Reading Mutants at a Mixed Binding Site: An Antibody Fv against an ASCH Domain-Containing Protein

The target is an ASCH domain-containing protein from Agromyces agglutinans, and the binder is an antibody Fv made of a VH and a VL domain. The site poses a mixed chemical problem. Greasy strand residues lie beside arginines that want polar or acidic partners, and acidic residues that want basic ones. A good binder must bury the first without stranding the others. Every structure here is a computed model, and each judgment of binding is inferred from such models, not measured at the bench.

Target sequence: MLGLVLDGAKRATASLVAEFAIEGQPLPRIGGHWIACDSTGRPRVILRSIELRIARFGDVDAAFAYDEGEDDRTLESWRENHRRYWQRVAPTLGFEWTEQHEIVLERFEVAWTAE

Starting design, VH then VL: VH: QVQLQESGPGLVKPSETLSLTCTVSGGPSLSRSSLLGWIRQPPGKGLEWIGSISLSGSTSYNPSLKSRVTISVDTSKNQFSLKMNSMTAADTAVYYCARYDMRSRGSLFFYMIESIPYWGQGTLVTVSS VL: QSALTQPPSVSGAPGQRVAISCTGSSASPEDFFIAHWYQQLPRTAPKLLIYGNDNRHSGVPDRFSGSQSGTSASLVITGLQPEDEADYFCQSFELRRQATVFGTGTKVTVL

Backbone model:
Amino acid sequence: MLGLVLDGAKRATASLVAEFAIEGQPLPRIGGHWIACDSTGRPRVILRSIELRIARFGDVDAAFAYDEGEDDRTLESWRENHRRYWQRVAPTLGFEWTEQHEIVLERFEVAWTAE
Amino acid sequence: QVQLQESGPGLVKPSETLSLTCTVSGGPSLSRSSLLGWIRQPPGKGLEWIGSISLSGSTSYNPSLKSRVTISVDTSKNQFSLKMNSMTAADTAVYYCARYDMRSRGSLFFYMIESIPYWGQGTLVTVSS
Amino acid sequence: QSALTQPPSVSGAPGQRVAISCTGSSASPEDFFIAHWYQQLPRTAPKLLIYGNDNRHSGVPDRFSGSQSGTSASLVITGLQPEDEADYFCQSFELRRQATVFGTGTKVTVL
């Protein structure tokens, strides 16, 4: 998954607004930096948020699904995978998933990477 | 609340090996995305990072200490440990264990807010004959 | 190990403003500079105040704020209180070395 970011195929991610609230964290900001970890939990790359939008599940468009760069990059696949994912994790965060929950749609670029 | 507690001897003889253990409690069990660290502070001086370990066993060490430091983790006990060989009087310090802030972002990301919100209370280790 | 440069001490009267600088070392100034700040009271562990340059950790009063420009960061305490007398450390992370780097520390004295 981090390999997709480094290859340029993955340049967006989607998070529930509720996740930030539960963790006590501010929402991302344009120009904000964050450090993505590899599968072993080691920090590897600095990302910079370049576009942010709050939307509901049904408002996500095909361009965003393509930029998220996961699976076959289609909106249909994006919806099925994220519905399944959020149905599984929302109860663990203390709520039931519905398509009315707000989603942070974030586009990012690689700001720095270690060789 | 995440809590960390150091345990081990407070006195070590010169040339011997320090062995400390940190127990993590009061929060989610250690996960494969956790990053854990050891930091020391000689009396009246600043903080010196010793090293870190992920739950996969991936380690990083301060280059000035690397030749004599080993950090390991035991996820079944929620513990991680520090061994430091060839102790000298210069190694007298308060030793802290720590847990970095690591969170999820989106369905497939873990990210590190490379800050350290969780510290043990510290244990003084004196190197003296 | 490289250290981030901080002034050894700053002082101010109650109610005043003090600022503490944190400057990247000569070892690797090209890395993206993200600073975190800790308060350390005597005989206690460091306590996280500011993370990610400008985010206050939970429970930290709003008189503490942080900022960053280039390879330098700043912690500002406004409305200085007697309980703010402590040591303050900045901290960064060097991705190339996978290393945590602490600043040299600043003692804040409340006059």

Residues are numbered sequentially along each chain. In the starting model, the third VH loop lies across target W34, I35, A36 and C37, the second VH loop meets target R42, and VL covers target P43, I46 and W112. Each mutant below is built on the best design so far.

1. The first mutant carries VH G106R/F110Y/M112F. G106 makes a backbone hydrogen bond to target S15. F110 and M112 pair through their backbones with target C37 and I35, and M112 also packs against P43. Once these substitutions are made, the binder is predicted to grip the target more loosely than the starting design does, so none is kept. Yet R106 forms a salt bridge with target E70 and reaches H82 and Y85, while Y110 and F112 keep their backbone pairing. The contacts do not explain the loss, and the three changes cannot be separated.

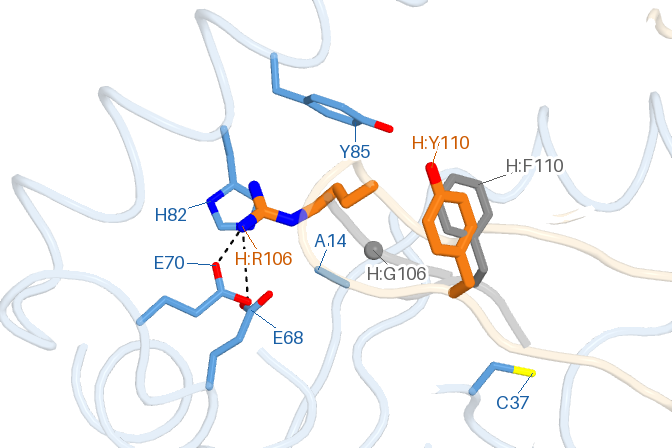
VH G106R and F110Y, with the old binder laid onto the new pose: old side chains gray, new ones orange, and target residues A14, C37, E68, E70, H82 and Y85 blue. The close-ups each come from a single predicted structure, whose polar contacts are dashed; the discussion ignores those that don't recur across predictions.

2. The next mutant is VH M102Q/S107G/Y111V. M102 packs on target C37 and G41, S107 on Y85, and Y111 on W34 while hydrogen-bonding to Q25. Model output for this mutant: essentially unaltered binding to the target. The starting design stays in place. Q102 finds no steady contact, G107 only grazes Y85, and V111 keeps W34 but loses Q25. The lost contacts probably contribute little in this pose.

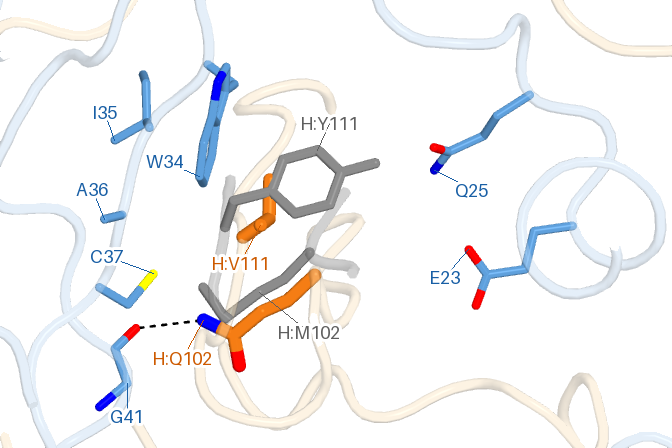
VH Y111V and M102Q, with target residues E23, Q25, W34, I35, A36, C37 and G41.

3. This mutant joins VH R105V to VL L95W. R105 packs on target P28 and W34 and forms a salt bridge with E106; L95 packs on P43, I46 and W112. The modeled complex suggests that the pair, versus the best design so far, loosens binding to the target, and it is set aside. W95 spreads over more of the target, adding I35, R44, V45 and A114, but V105 touches only T13 and the pose shifts. A likely reason is that valine has no charge to offer E106.

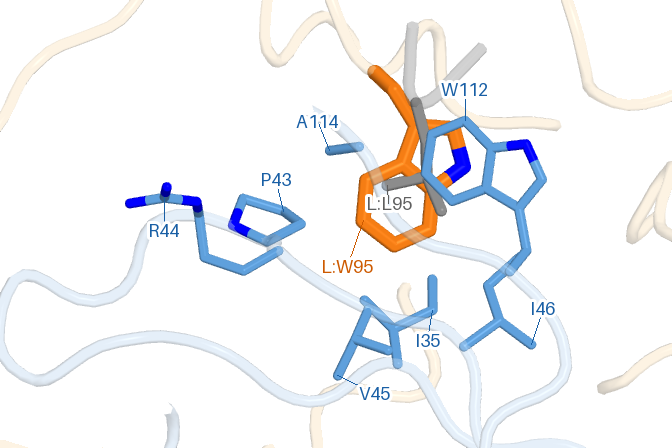
VL L95W, with target residues I35, P43, R44, V45, I46, W112 and A114.

4. Here the mutant is VH S60Y/S107K/Y111F. S60 lies at the edge of target R42, S107 packs on Y85, and Y111 holds W34 and Q25. Once the substitutions are made, the binder is predicted to grip the target about as tightly as before, and they are not carried forward. Y60 now packs on R42, and K107 forms a salt bridge with E70 and also touches N81, H82 and Y85. F111 keeps W34 but, lacking a hydroxyl, loses Q25. Gains and losses may simply cancel.

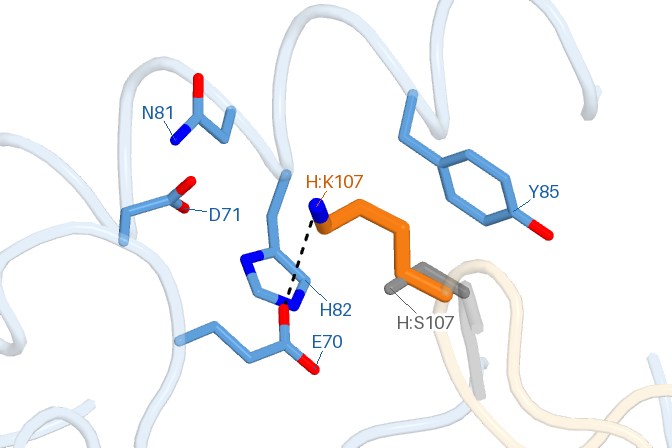
VH S107K, with target residues E70, D71, N81, H82 and Y85.

5. The mutant is VH R105N/F109V with VL F32Q. R105 bridges to target E106, F109 packs into a broad patch including M1, V5, T13, W34 and A36, and VL F32 packs on H33, I46, A111 and W112. Model output for this mutant: impaired predicted binding to the target, so the starting design stands. The model places none of the new side chains reliably, leaving no contacts to interpret. The loss does fit the removal of one charge and two aromatic rings, though their shares are unknown.

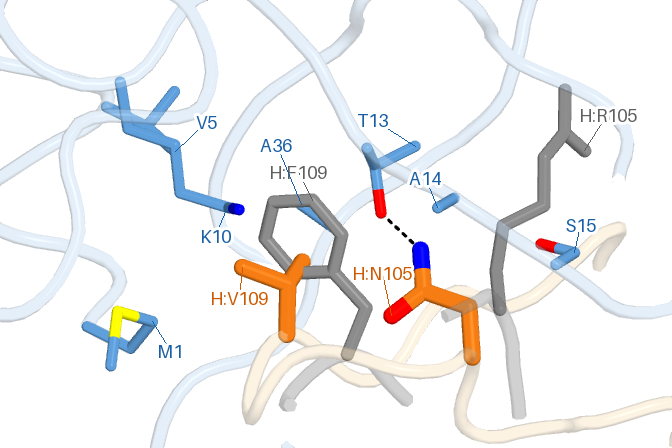
VH F109V and R105N, with target residues M1, V5, K10, T13, A14, S15 and A36.

6. VH R32W/I113F is combined with VL L95D. R32 and I113 make only marginal contact, with target T40 and G41 and with Q25 respectively, whereas L95 packs on P43, I46 and W112. The modeled complex suggests that this mutant, versus the best design so far, loosens binding to the target severely. It is dropped. Again the new side chains cannot be placed with confidence. One plausible cause is the acid at VL 95, which puts a charge where a greasy residue was packed.

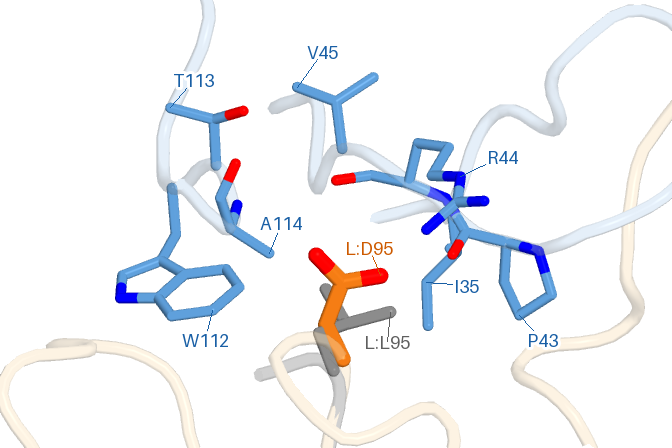
VL L95D, laid onto the earlier design's pose, with target residues I35, P43, R44, V45, W112, T113 and A114.

7. The mutant is VH S52T/S60D/F110Y. S52 hydrogen-bonds to target R42, S60 barely reaches it, and F110 pairs with C37 through its backbone. Once these are made, the binder is predicted to grip the target about as tightly as the starting design does, and they are not adopted. T52 loses its contact, D60 gains a salt bridge with R42, and Y110 keeps the C37 pairing. One polar partner for R42 seems to have replaced another.

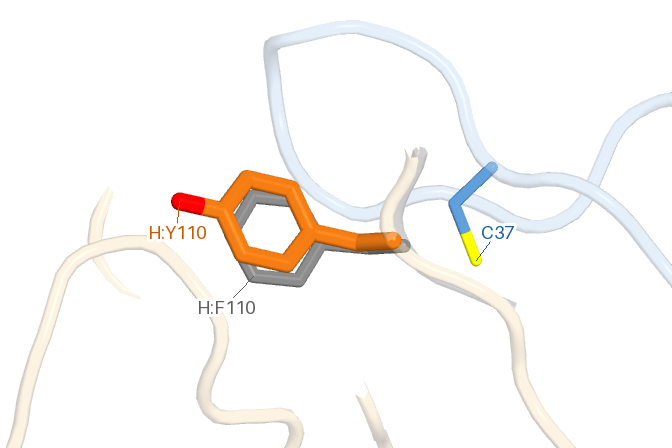
VH F110Y, with target residue C37.

8. This mutant is VH D101R/G106R/L108K. D101 sits near target Q25, G106 makes its backbone bond to S15, and L108 packs on M1 and E70. Model output for this mutant: improved predicted binding to the target. All three substitutions are carried forward. R106 forms a salt bridge with E70 and contacts H82 and Y85, K108 stays on M1, and R101 only skims G24 and Q25. The pose also shifts, and the unchanged R103 now packs on W34 and pairs with E106. Added positive charge near target acids is a reasonable explanation, but G106R also appeared in the first mutant, so it cannot take the credit alone.

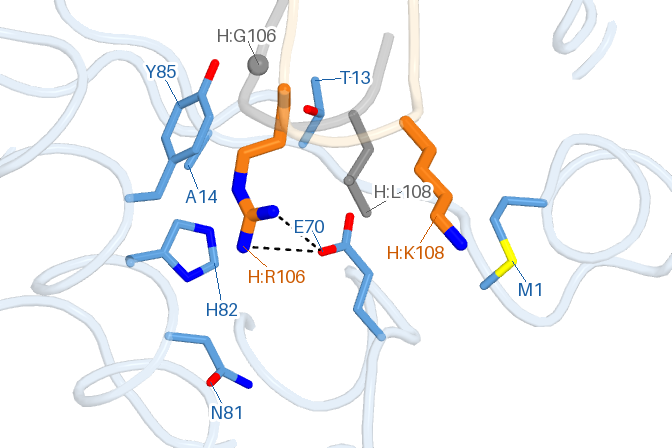
VH G106R and L108K, with target residues M1, T13, A14, E70, N81, H82 and Y85.

9. On this new background comes VH S58T/Y111R. S58 lightly touches target T40 and R42; Y111 now packs on W34, A36 and L47. The modeled complex suggests that the pair, versus the best design so far, loosens binding to the target, and neither change is kept. T58 packs on R42, and R111 gains a salt bridge with E106 but holds only W34 of its former neighbors. The new charge pair probably does not repay the lost aromatic packing.

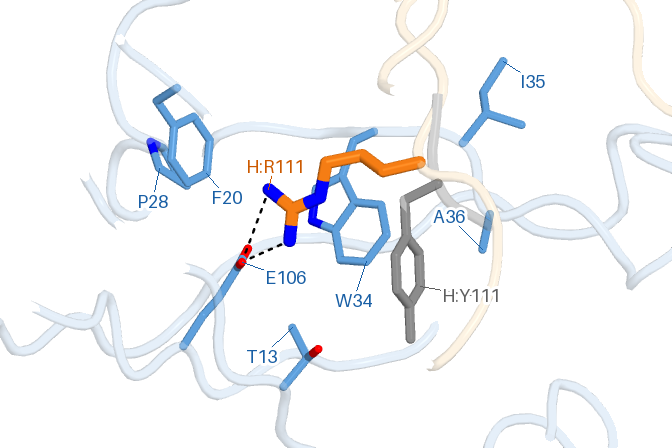
VH Y111R, with target residues T13, F20, P28, W34, I35, A36 and E106.

10. The mutant is VH R32N/Y111V with VL I34W. VH R32 has no steady contact, Y111 packs on target W34, A36 and L47, and VL I34 packs on H33 and I46. Once these are made, the binder is predicted to grip the target much more loosely than the best design so far, which is retained. V111 holds only target W34, the new VL tryptophan trades I46 for I35, and the pose shifts. Valine's smaller surface may matter more here than in the starting pose, where Y111 covered less of the strands.

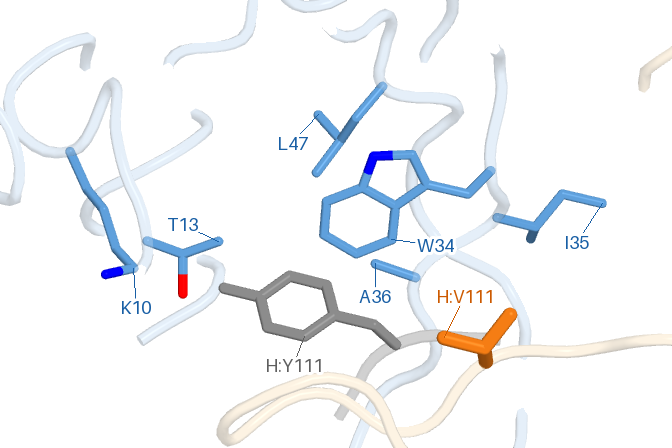
VH Y111V, with target residues K10, T13, W34, I35, A36 and L47.

11. VH Y111F is joined by VL F32P/F93H. Y111 packs as before, F32 covers target H33, I46, A111 and W112, and F93 packs on P43. Model output for this mutant: strongly impaired predicted binding to the target, so it is rejected. P32 keeps all four of its neighbors, but F111 barely brushes I35 and A36, and H93 leaves P43. Histidine is more polar than phenylalanine, which may weaken that contact, though the contacts cannot divide the blame.

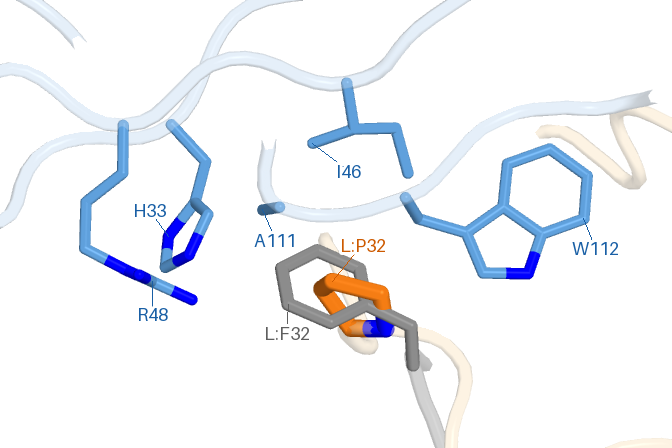
VL F32P, with target residues H33, I46, R48, A111 and W112.

12. The mutant is VH S33D/R101N/Y111I. S33 touches nothing steadily, R101 skims target G24 and Q25, and Y111 packs on W34, A36 and L47. The modeled complex suggests that the trio, versus the best design so far, does not appreciably change binding to the target. It is not carried forward. D33 and N101 make no steady contact, and I111 keeps only W34. The pose shifts, costing S54 and S56 their bonds to T40 while R106 gains P28, W34 and S49. These changes may offset one another.

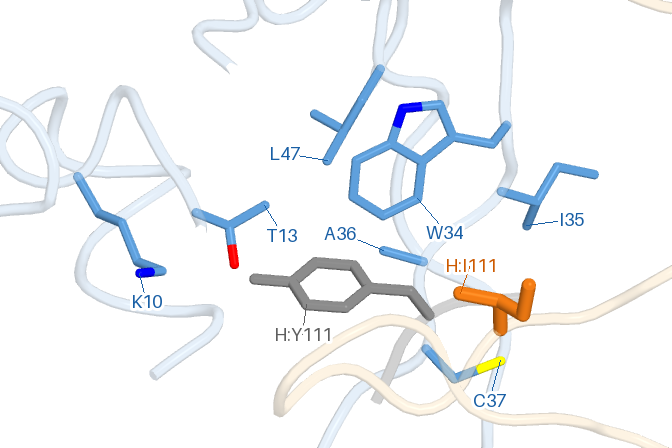
VH Y111I, with target residues K10, T13, W34, I35, A36, C37 and L47.

13. Next is VH S107G/F110Y. S107 barely touches target Y85, and F110 pairs with C37 through its backbone. Once both are made, the binder is predicted to grip the target more tightly than the best design so far, and both are carried forward. G107 makes a backbone hydrogen bond to Y85. Y110 keeps the C37 pairing, packs on C37 and G41, and hydrogen-bonds through its side chain to the backbone of G41. Elsewhere, R32 forms a salt bridge with E19. Tyrosine's hydroxyl, absent from phenylalanine, plausibly helps, but the two substitutions arrive together.

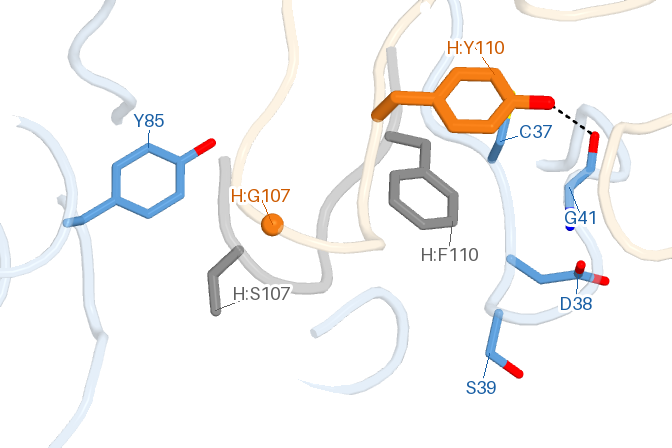
VH F110Y and S107G, with target residues C37, D38, S39, G41 and Y85.

14. The mutant is VH S33N/R105K/Y111V. S33 is idle, R105 makes a backbone hydrogen bond to target E19, and Y111 now packs on T13, W34, I35, A36 and L47. Model output for this mutant: predicted binding to the target is badly impaired, and the previous design stands. K105 bonds to T13 and S15, but V111 keeps only W34, and R32 loses its salt bridges with E19 and E23. The smaller side chain at 111 likely leaves greasy surface uncovered.

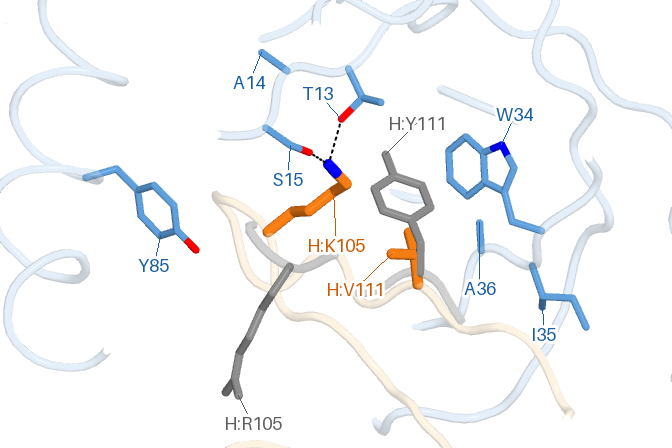
VH Y111V and R105K, with target residues T13, A14, S15, W34, I35, A36 and Y85.

15. VH S104T is paired with VL D31S. S104 lies at the margin of target S15 and E19, and D31 at that of W112. The modeled complex suggests that the pair, versus the best design so far, loosens binding to the target, so neither is kept. T104 packs on E23 and S31 touches nothing steadily. The pose shifts, and VH R32 loses E19, E23 and L93. Those missing charge pairs are the likeliest cause, though which substitution disturbs them is unclear.

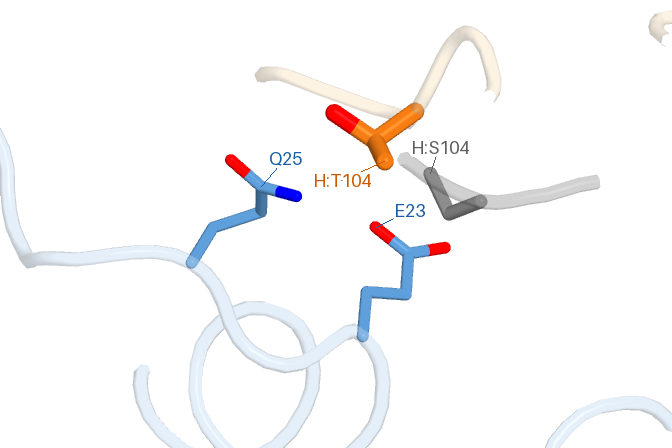
VH S104T, with the old binder laid onto the new pose, and target residues E23 and Q25.

16. The mutant is VH R105K/M112F with VL F33L. R105 bonds to target E19 through its backbone, M112 pairs with I35 and packs on I35, C37 and P43, and F33 has no steady contact. Once these are made, the binder is predicted to grip the target more loosely than the best design so far, which remains. K105 turns to Y85, F112 keeps its pairing but packs only on P43, and L33 gains H33 and I46. The pose shifts and R32 again loses its acidic partners, a probable contributor.

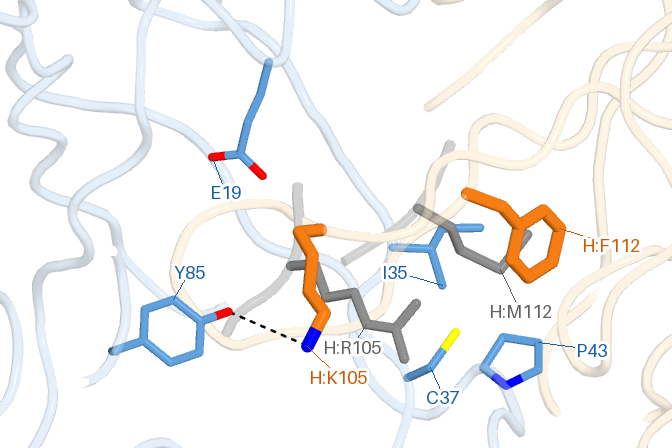
VH M112F and R105K, with target residues E19, I35, C37, P43 and Y85.

17. The mutant is VH S58I/R105K/Y111V. S58 hydrogen-bonds to target R42, R105 to E19 through its backbone, and Y111 packs across the strands. Model output for this mutant: predicted binding to the target is severely impaired, and nothing is carried forward. I58 still packs on R42 but cannot hydrogen-bond through its side chain. K105 reaches T13, A14 and S15, V111 retains only W34, and R32 loses E19. Less surface covered at 111 is again a likely factor, not an isolated one.

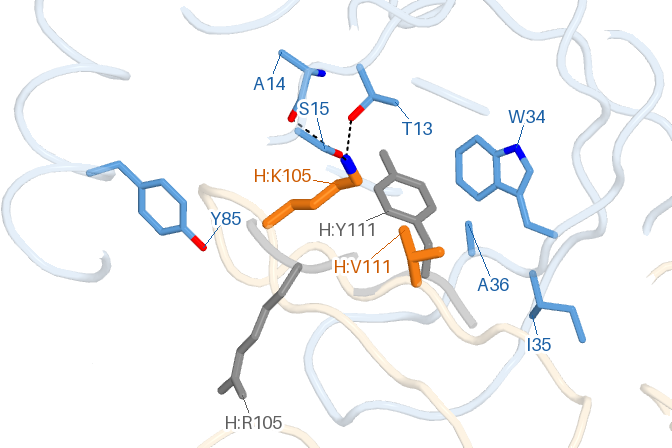
VH Y111V and R105K, with target residues T13, A14, S15, W34, I35, A36 and Y85.

The overall best is therefore the design carrying VH D101R/G106R/S107G/L108K/F110Y, which is predicted to bind far better than the starting design.

Final design, VH then VL: VH: QVQLQESGPGLVKPSETLSLTCTVSGGPSLSRSSLLGWIRQPPGKGLEWIGSISLSGSTSYNPSLKSRVTISVDTSKNQFSLKMNSMTAADTAVYYCARYRMRSRRGKFYYMIESIPYWGQGTLVTVSS VL: QSALTQPPSVSGAPGQRVAISCTGSSASPEDFFIAHWYQQLPRTAPKLLIYGNDNRHSGVPDRFSGSQSGTSASLVITGLQPEDEADYFCQSFELRRQATVFGTGTKVTVL

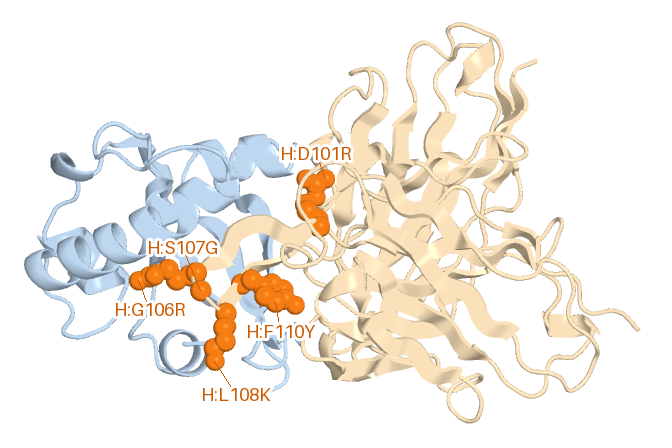
The whole final complex, with the target pale blue, the binder pale orange, and the side chains that differ from the start shown as orange spheres.

What does this target want from a binder? The predictions favor a large aromatic at VH 111, spread over T13, W34, I35, A36 and L47. Valine, isoleucine, phenylalanine and arginine never improve on tyrosine there, although some mutants carrying them break even and all include other changes. At VH 110, tyrosine suits the polar backbone of G41 while keeping the C37 pairing, but it helps only in some combinations. M112 is best left alone, since both mutants with phenylalanine there fare worse.

Around the acids, the predictions favor basic side chains: R106 toward E70, R103 toward E106, and R32 toward E19 and E23. R105 also merits keeping, as every mutant replacing it with valine, asparagine or lysine loses ground, always in company. Near R42, small polar residues such as S58 and S60 serve well; an acid at 60 also pairs with R42, without a predicted gain.

On the VL side, greasy residues at 32, 93 and 95 suit H33, P43, I46 and W112. The predictions advise against a charge at VL 95, a bulkier ring there that comes at the expense of R105, and any trade of broad packing at VH 111 for a single new polar contact.